Designing a minibinder against a Phytophthora Helitron helicase

The target is a Helitron helicase from Phytophthora, possibly a single domain of the protein.

Target sequence: MILTNIVYGTDLREFITGNDVSDPTVREIIRIKARLLWTSQDTIYDLHFLRLYFGEHQAPESLQQQQQEFMQAQRENPFETNQFLITVSLLNVDPNNPDLPRPGSVVSIAPMKLRLYRNCPQVDAKLHGLTTVQDAS

Starting minibinder sequence: MSEEERLKEKIRRAIKRLESEVERLEKNIVKNPKKGEKGYSEEDLDELEDALNEIDILRDYLEDEE

Computed backbone of the complex, before any changes:
Amino acid sequence: MILTNIVYGTDLREFITGNDVSDPTVREIIRIKARLLWTSQDTIYDLHFLRLYFGEHQAPESLQQQQQEFMQAQRENPFETNQFLITVSLLNVDPNNPDLPRPGSVVSIAPMKLRLYRNCPQVDAKLHGLTTVQDAS
Amino acid sequence: MSEEERLKEKIRRAIKRLESEVERLEKNIVKNPKKGEKGYSEEDLDELEDALNEIDILRDYLEDEE
Repeated sequence: MILTNIVYGTDLREFITGNDVSDPTVREIIRIKARLLWTSQDTIYDLHFLRLYFGEHQAPESLQQQQQEFMQAQRENPFETNQFLITVSLLNVDPNNPDLPRPGSVVSIAPMKLRLYRNCPQVDAKLHGLTTVQDAS
Repeated sequence: MSEEERLKEKIRRAIKRLESEVERLEKNIVKNPKKGEKGYSEEDLDELEDALNEIDILRDYLEDEE
């Protein structure tokens, strides 16, 4: 089995479109390497989600530039913008958990499940499926 | 009751509530099939898609806890 590293949101979107991602062996061979840009909290009734937004890990832009560009564009046209991001949802994770990656760090994401929502790649994961491979700079 | 079972119960309740919201939105869209001022809004479609996606996410967490 070949381990696949996906590094861009558009590559992940194409991967999800071109493969049967309901097959559990697909998620076992894929790792996503991306730079954490920001997080947000979302509450659905009495459930608490932490949403993590990842961008290209080798982008020439600084973290601050990526944050400003994507967050501003997302407010104007979220689904057009989110196609270039990778969104990870963590259920029931304390946003102050010290094991959480910091914005700016490069993270290897082991997906629990992959999906497209409005043509935007989304990843279900657990906290221990997120491994910081390069600290924030 | 364990913390894990308590979380699963919350997930099941949330799914049931989201399914009720989907039903409400679908009825509104069927009753008002024209998009715009006199029919359903773009926000109604967005809400429907959001609710369906959230149900799918929550079902994944229930299945993964096996």

All structures and binding changes here are computed, not measured, and reflect how a structure prediction model rates each variant's interface.

Trial 1 makes D50V, I57K, D60E and Y61K in the binder's second helix, and predicted binding is about the same. V50 gives up polar contacts with target Y117 and R118 to lie against target F79. K57 loses its hold on target F49 and sits near the like charge of target R51, while E60 keeps a salt bridge to target R115. K61 retains the tyrosine's hydrogen bonds to the backbone of target S89 and A125 and pairs with target D124. Gains and losses may cancel, and the starting design remains the parent sequence.

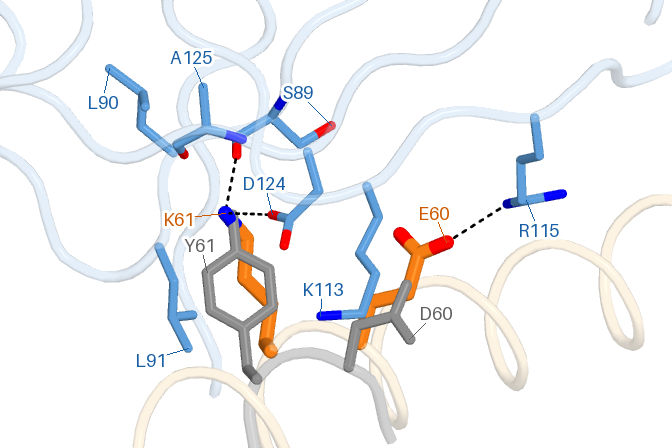
Y61K and D60E, with old side chains in gray, new ones in orange and target residues, including S89, R115, D124 and A125, in blue. Here and below, any dashes link polar atoms that lie close in one sampled model; some don't hold up in repeat predictions, and the text doesn't count them.

Trial 2 makes D60E alone, and the variant ranks about level with the parent sequence. The longer acid keeps the salt bridge to target K113, loses the one to R115 and still lies near the negative D124. Extra reach seems to offer little here, and the change is dropped.

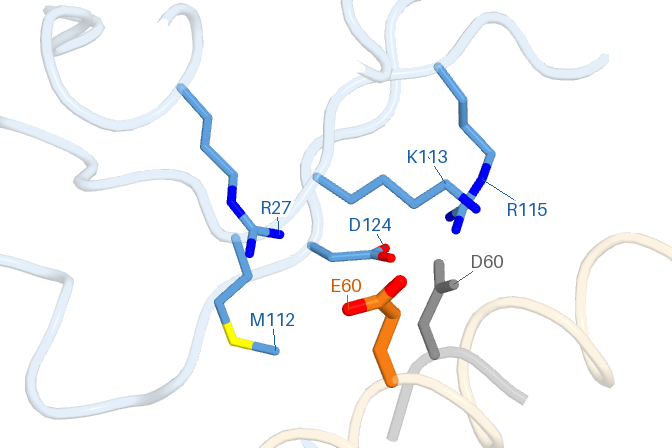
D60E beside target K113, R115 and D124.

Trial 3 combines L18W, D60E and Y61L, which are predicted to weaken binding. The model cannot place this variant reliably, so its contacts are unknown. In the parent sequence, L18 in the first helix rests on target Y45, and Y61 lies against target L91 and M112. Since D60E alone is neutral, suspicion falls on the bulky tryptophan or the loss of the tyrosine.

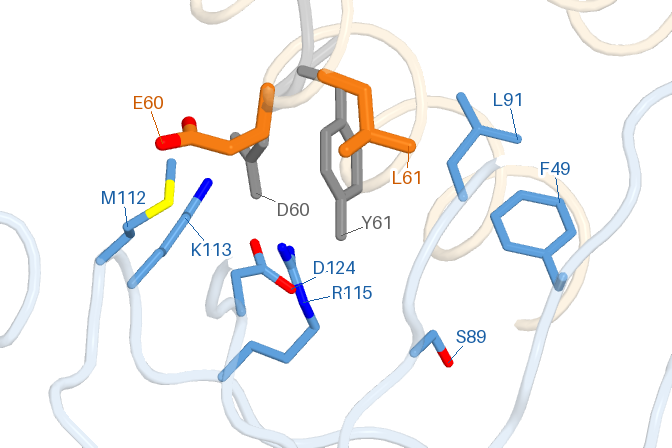
Y61L and D60E near target L91, M112, K113 and R115.

Trial 4 introduces D50P, L58I and D64E, with no real shift in predicted binding. I58 touches target L47 and F49 just as leucine does. P50 only grazes target Y117 and R118, and E64 loses the aspartate's contacts with target M112 and K126. Those contacts look dispensable, but the parent sequence stays.

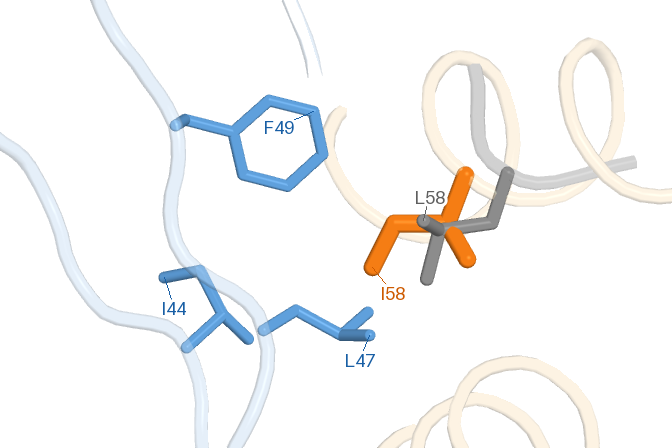
L58I beside target I44, L47 and F49.

Trial 5 brings K10W, R13K, E49D and Y61A, and the variant is less likely to bind, by the model. No dependable complex emerges. The original K10 and R13 meet target D46, and E49 lies against target Y117. Alanine at 61 could neither fill the tyrosine's space nor reach its hydrogen-bond partners, a plausible cost that cannot be separated from the other changes.

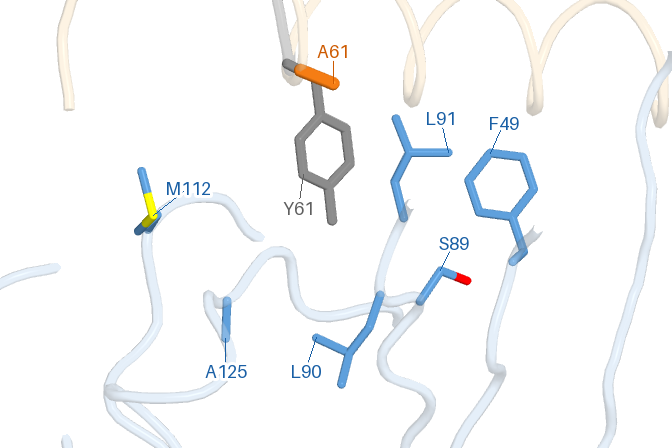
Y61A near target S89, L91, M112 and A125.

With K10W, R13F, D50R and Y61E, trial 6 ranks about the same as the parent sequence. W10 and F13 lose the contacts with target D46, and R50 faces the like charge of target R118. E61 still touches target L91 and forms a salt bridge with target K126. Together with trial 1, this suggests that a long charged side chain can get by at 61 when it finds an opposite charge nearby. Nothing is kept.

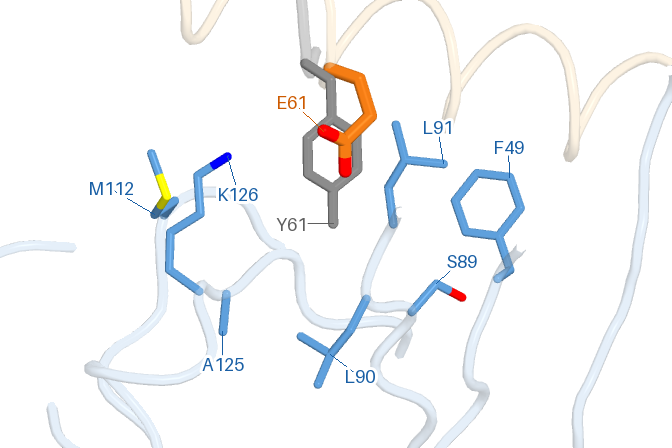
Y61E near target L91, M112 and K126.

Trial 7 makes the single change Y61F, which is predicted to strengthen binding greatly. Removing the hydroxyl ends the hydrogen bonds to the backbone of target S89 and A125. The ring stays against target L91 and M112 and now also meets F49 and D124. The likely explanation is that a purely nonpolar ring settles better into this largely hydrophobic site, outweighing the lost bonds. This variant becomes the parent sequence.

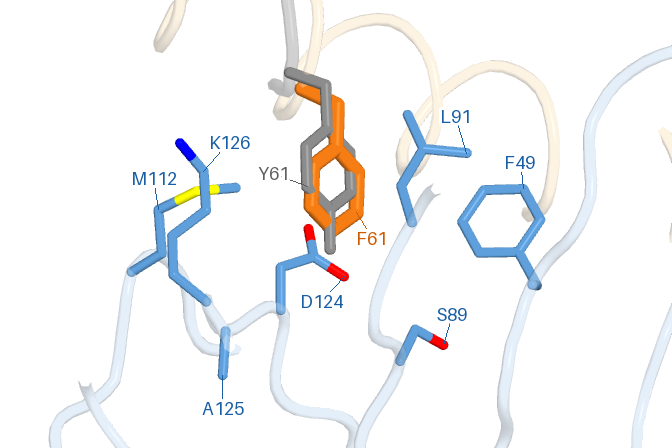
Y61F among target F49, L91, M112 and D124.

Trial 8 applies R13K, D46N, D50E and E54D to the binder, leaving predicted binding essentially unchanged. Salt bridges disappear from binder 13 to target D46, from binder 46 and 50 to target R118, and from binder 54 to target R51. N46 and E50 still form hydrogen bonds with target R118 and Y117, respectively. These charge pairs appear to contribute little, perhaps because water competes for them, and the changes are set aside.

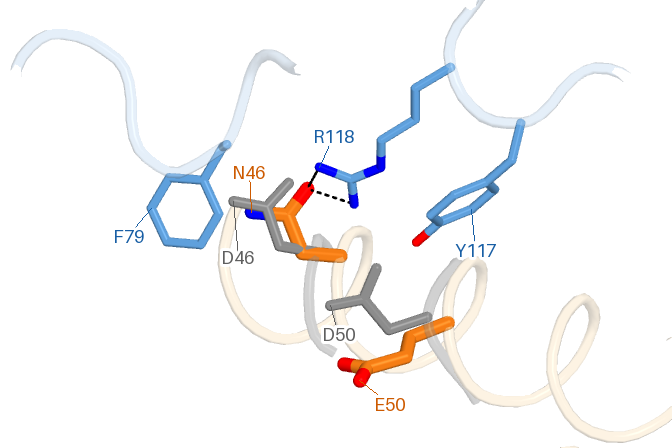
Binder changes D46N and D50E near target F79, Y117 and R118.

Trial 9 tests L7F, K10F and D46N in the binder, and predicted binding is much weaker. F7 adds target L47 to the leucine's contacts with L91 and N92. F10 loses touch with target D46 and only brushes L47, while N46 exchanges its salt bridge to target R118 for a hydrogen bond. D46N is tolerated in trial 8, which points toward the phenylalanines, but the contacts do not explain so large a drop.

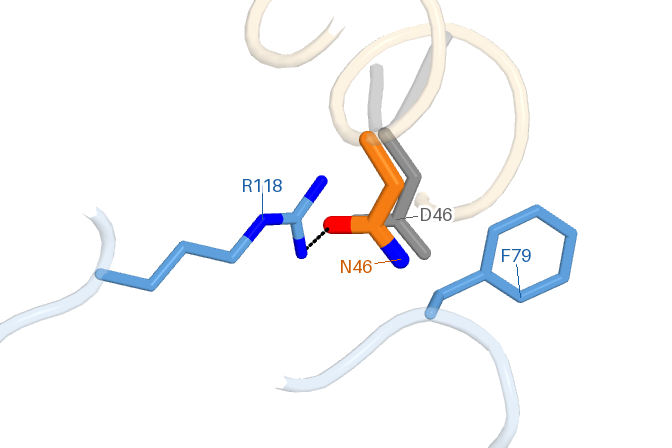
Binder change D46N beside target F79 and R118.

Trial 10 makes I11M, D50Y and E54W, which are predicted to boost binding. M11 touches target L47 and L91 as isoleucine does, and Y50 gives up the aspartate's polar bonds and hardly reaches target Y117. W54 trades a salt bridge with target R51 for broad contact with D42, I44, F49 and R51. A large ring covering these strand residues is a plausible source of the gain, though no variant isolates it. All three changes enter the parent sequence.

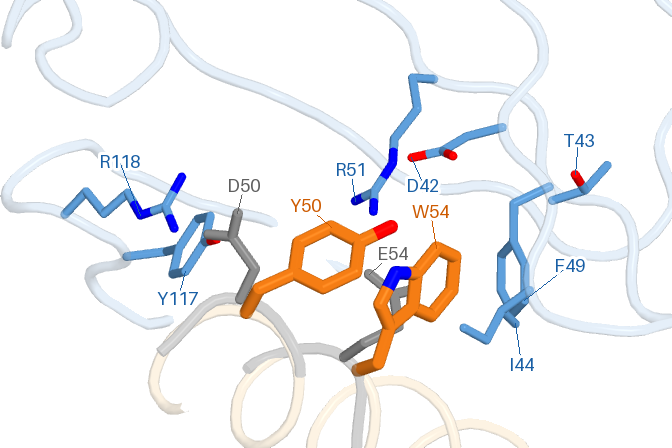
E54W and D50Y near target D42, I44, F49, R51 and Y117.

In trial 11, K27R, N53F, L58A and D60T make no clear difference to the ranking. Binder position 27 stays clear of the target. F53 replaces a hydrogen bond to target Q122 with contact across R115, Y117 and Q122, while A58 loses touch with target F49. T60 sheds the aspartate's salt bridges along with its like-charge approach to target D124, and binder D56 picks up target K113. These effects may offset one another, and none is carried forward.

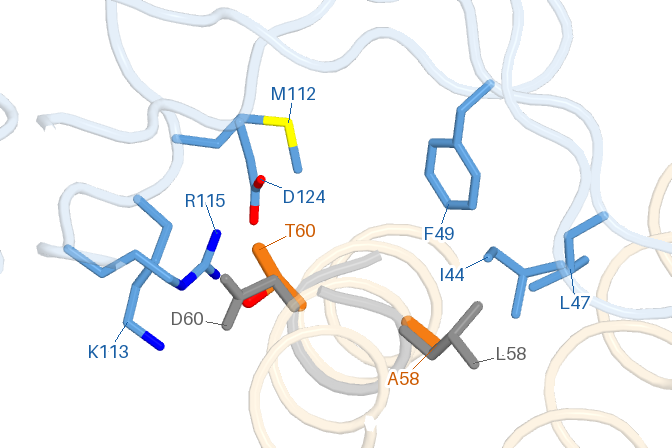
D60T and L58A near target L47, F49, M112, K113 and D124.

Trial 12 introduces A14V, Y50S and I57P, and the variant ranks far worse, with no trustworthy placement on the target. In the parent sequence, A14 sits against target Y45, Y50 makes little contact, and I57 lies on target F49 and Q122. Proline lacks the backbone hydrogen a helix needs, so P57 may distort the second helix in the middle of its binding face. Valine might also crowd target Y45.

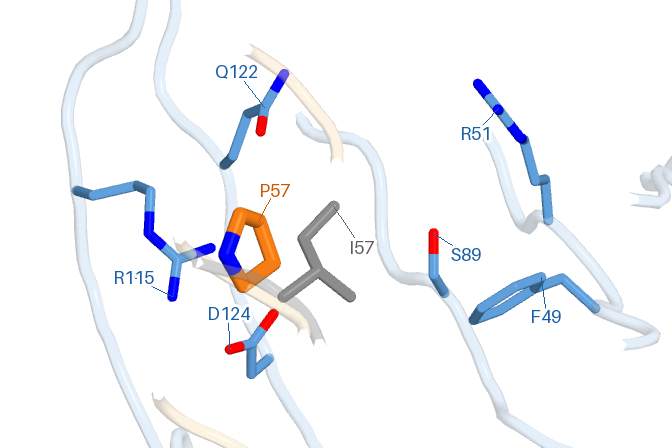
I57P near target F49, R115 and Q122.

Trial 13 combines K10G, L18P, E49Q and L58D, which are predicted to diminish binding sharply. The model finds no convincing way to dock the variant. Glycine and proline could destabilize the first helix, where K10 meets target D46 and L47 and L18 meets I44 and Y45. Q49 cannot keep the salt bridge to target R118, and D58 would put a charge beside the hydrophobic target F49. Any of these could contribute.

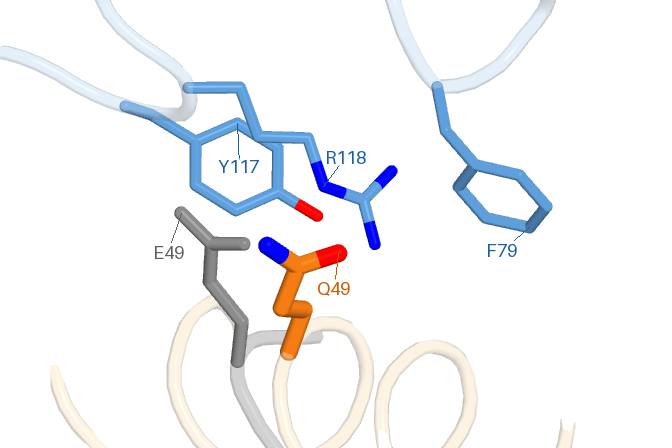
E49Q near target F79, Y117 and R118, with the variant laid onto the parent sequence's pose.

Trial 14 brings R17N, N53H, L58T and D60T, and predicted binding is stronger. N17 stays against target Y45, H53 lies on target Y117 and Q122, and T58 touches target L47 where leucine meets F49. T60 hydrogen-bonds to target R115 and D124, so a neutral hydroxyl replaces an acid that sat beside another acid. Binder D56 again gains a salt bridge to target K113. D60T also appears in the neutral trial 11, without these hydrogen bonds, so the credit belongs to the combination, which becomes the parent sequence.

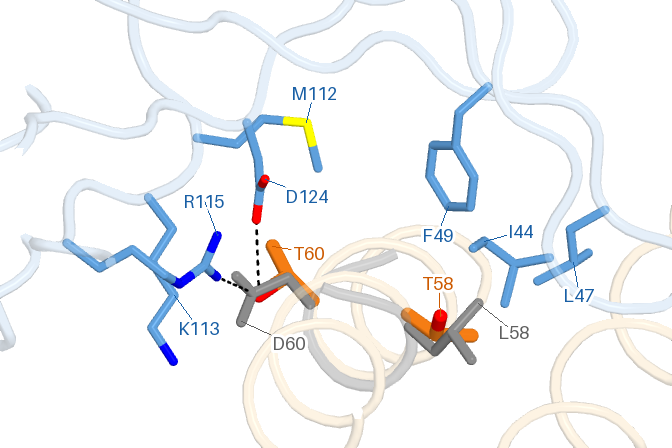
D60T and L58T near target L47, K113, R115 and D124.

Trial 15 makes L7M, L18I, E49L and Y50F, and by the model the variant is far less likely to bind. Its position on the target is uncertain. The original L7 and L18 touch target L91 and Y45, and Y50 is only marginally involved. Leucine at 49 cannot form the glutamate's salt bridge with target R118, but the other changes are conservative and the cause remains unresolved.

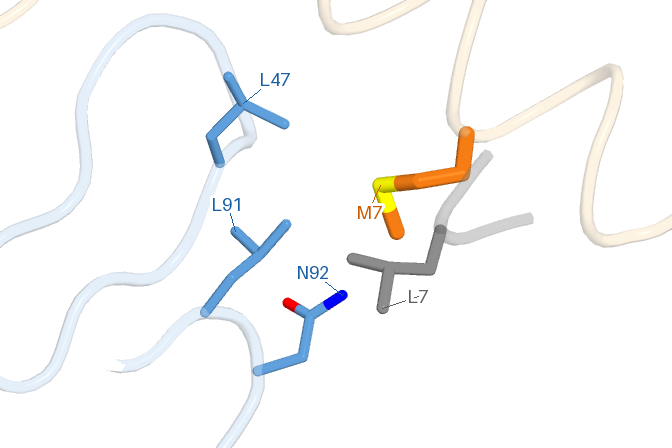
L7M near target L47, L91 and N92.

Trial 16 tests K10A, Y50H, H53F and I57V, and predicted binding holds steady. A10 largely withdraws from target D46, and H50 remains peripheral. F53 adds contact with target R115, while V57 loses target Q122 but keeps F49 and D124. Either ring seems acceptable at 53, and the parent sequence is retained.

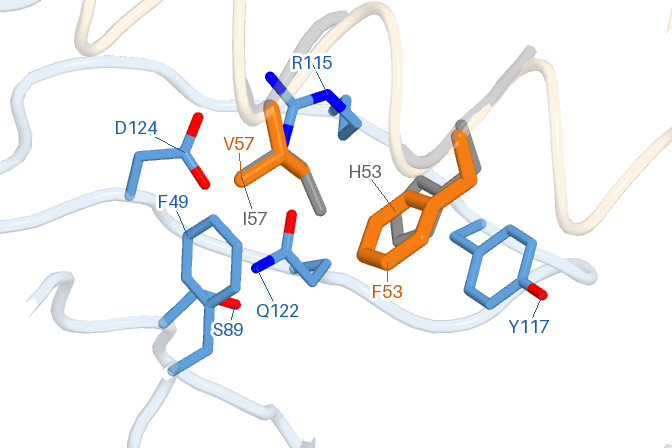
I57V and H53F near target F49, R115, Y117 and Q122.

With L7W, I57N, F61A and E65W, trial 17 ranks far worse, and the model offers no reliable complex. F61A removes the ring that sits among target F49, L90, L91, M112, D124 and A125, and I57N puts a polar group next to the same F49. Given trial 7, losing the ring is a likely contributor. W7 also adds bulk by target L91, and W65 cannot keep the salt bridge to target K126.

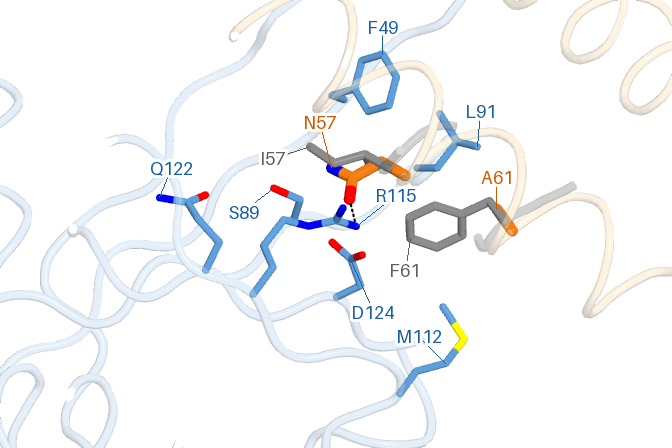
F61A and I57N near target F49, L91, M112 and D124.

Trial 18 introduces M11L, E21T and D56N, which are predicted to weaken binding. L11 keeps the methionine's contacts with target L47 and L91, and position 21 scarcely reaches target Y45 with either side chain. N56 loses the salt bridges to target K113 and R115. That is the clearest difference, and suggests that this basic patch favors an acid at 56, although the change is not tested alone.

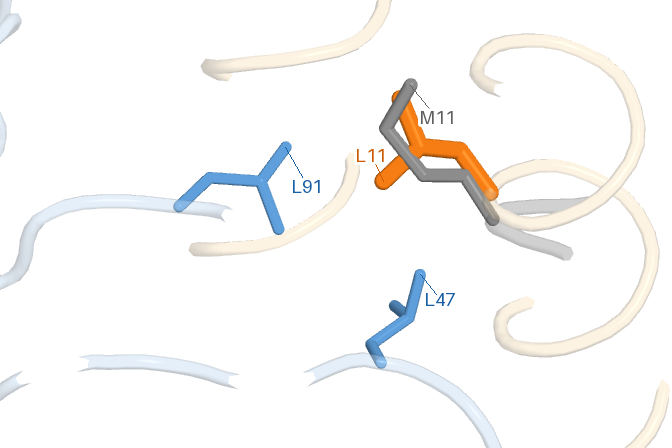
M11L beside target L47 and L91.

Trial 19 makes I57V alone, and predicted binding is about unchanged. Valine stays against target F49 and D124 but no longer reaches Q122, so the extra carbon of isoleucine appears to matter little. The parent sequence stays.

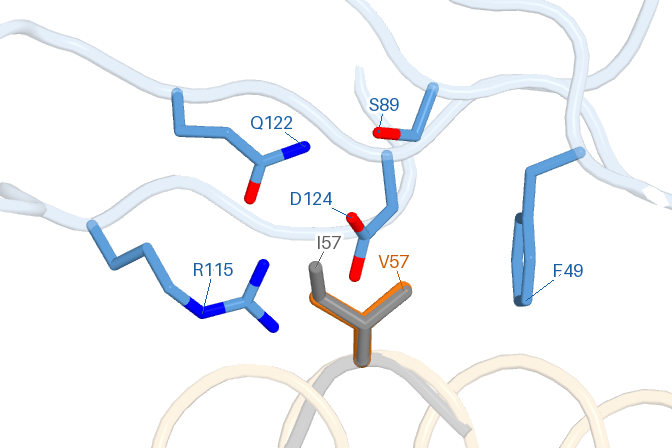
I57V beside target F49, Q122 and D124.

The best design is the one from trial 14, which ranks far better than the start and has a confidently predicted interface. It carries I11M, R17N, D50Y, N53H, E54W, L58T, D60T and Y61F.

Final sequence: MSEEERLKEKMRRAIKNLESEVERLEKNIVKNPKKGEKGYSEEDLDELEYALHWIDITRTFLEDEE

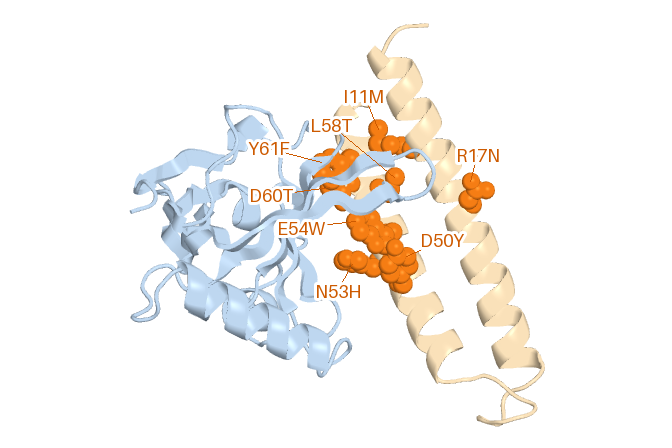
The final complex, with the target in pale blue, the binder in pale orange and side chains that differ from the start as orange spheres.

The predictions favor a binder that covers the target's hydrophobic strand residues with nonpolar side chains. The firmest lesson is phenylalanine at binder 61, set among target F49, L91 and M112. Around it, the favored design has isoleucine or valine at 57 on target F49, tryptophan at 54 across target I44, F49 and R51, and a medium-sized nonpolar residue at 11 against target L47 and L91. From the first helix, A14 and L18 rest on target Y45.

On the polar side, with evidence only from combined changes, the predictions favor an acid at binder 56 for target K113 and R115, threonine at 60 beside target D124, and a ring at 53 over target Y117. Every variant that alters binder L7, L18 or E49 ranks worse, so these are best kept, whereas position 50 accepts many side chains. The things to avoid, again judging from combinations, are alanine or leucine at 61, proline at 18 or 57, and an acid at 58 beside the target's hydrophobic surface.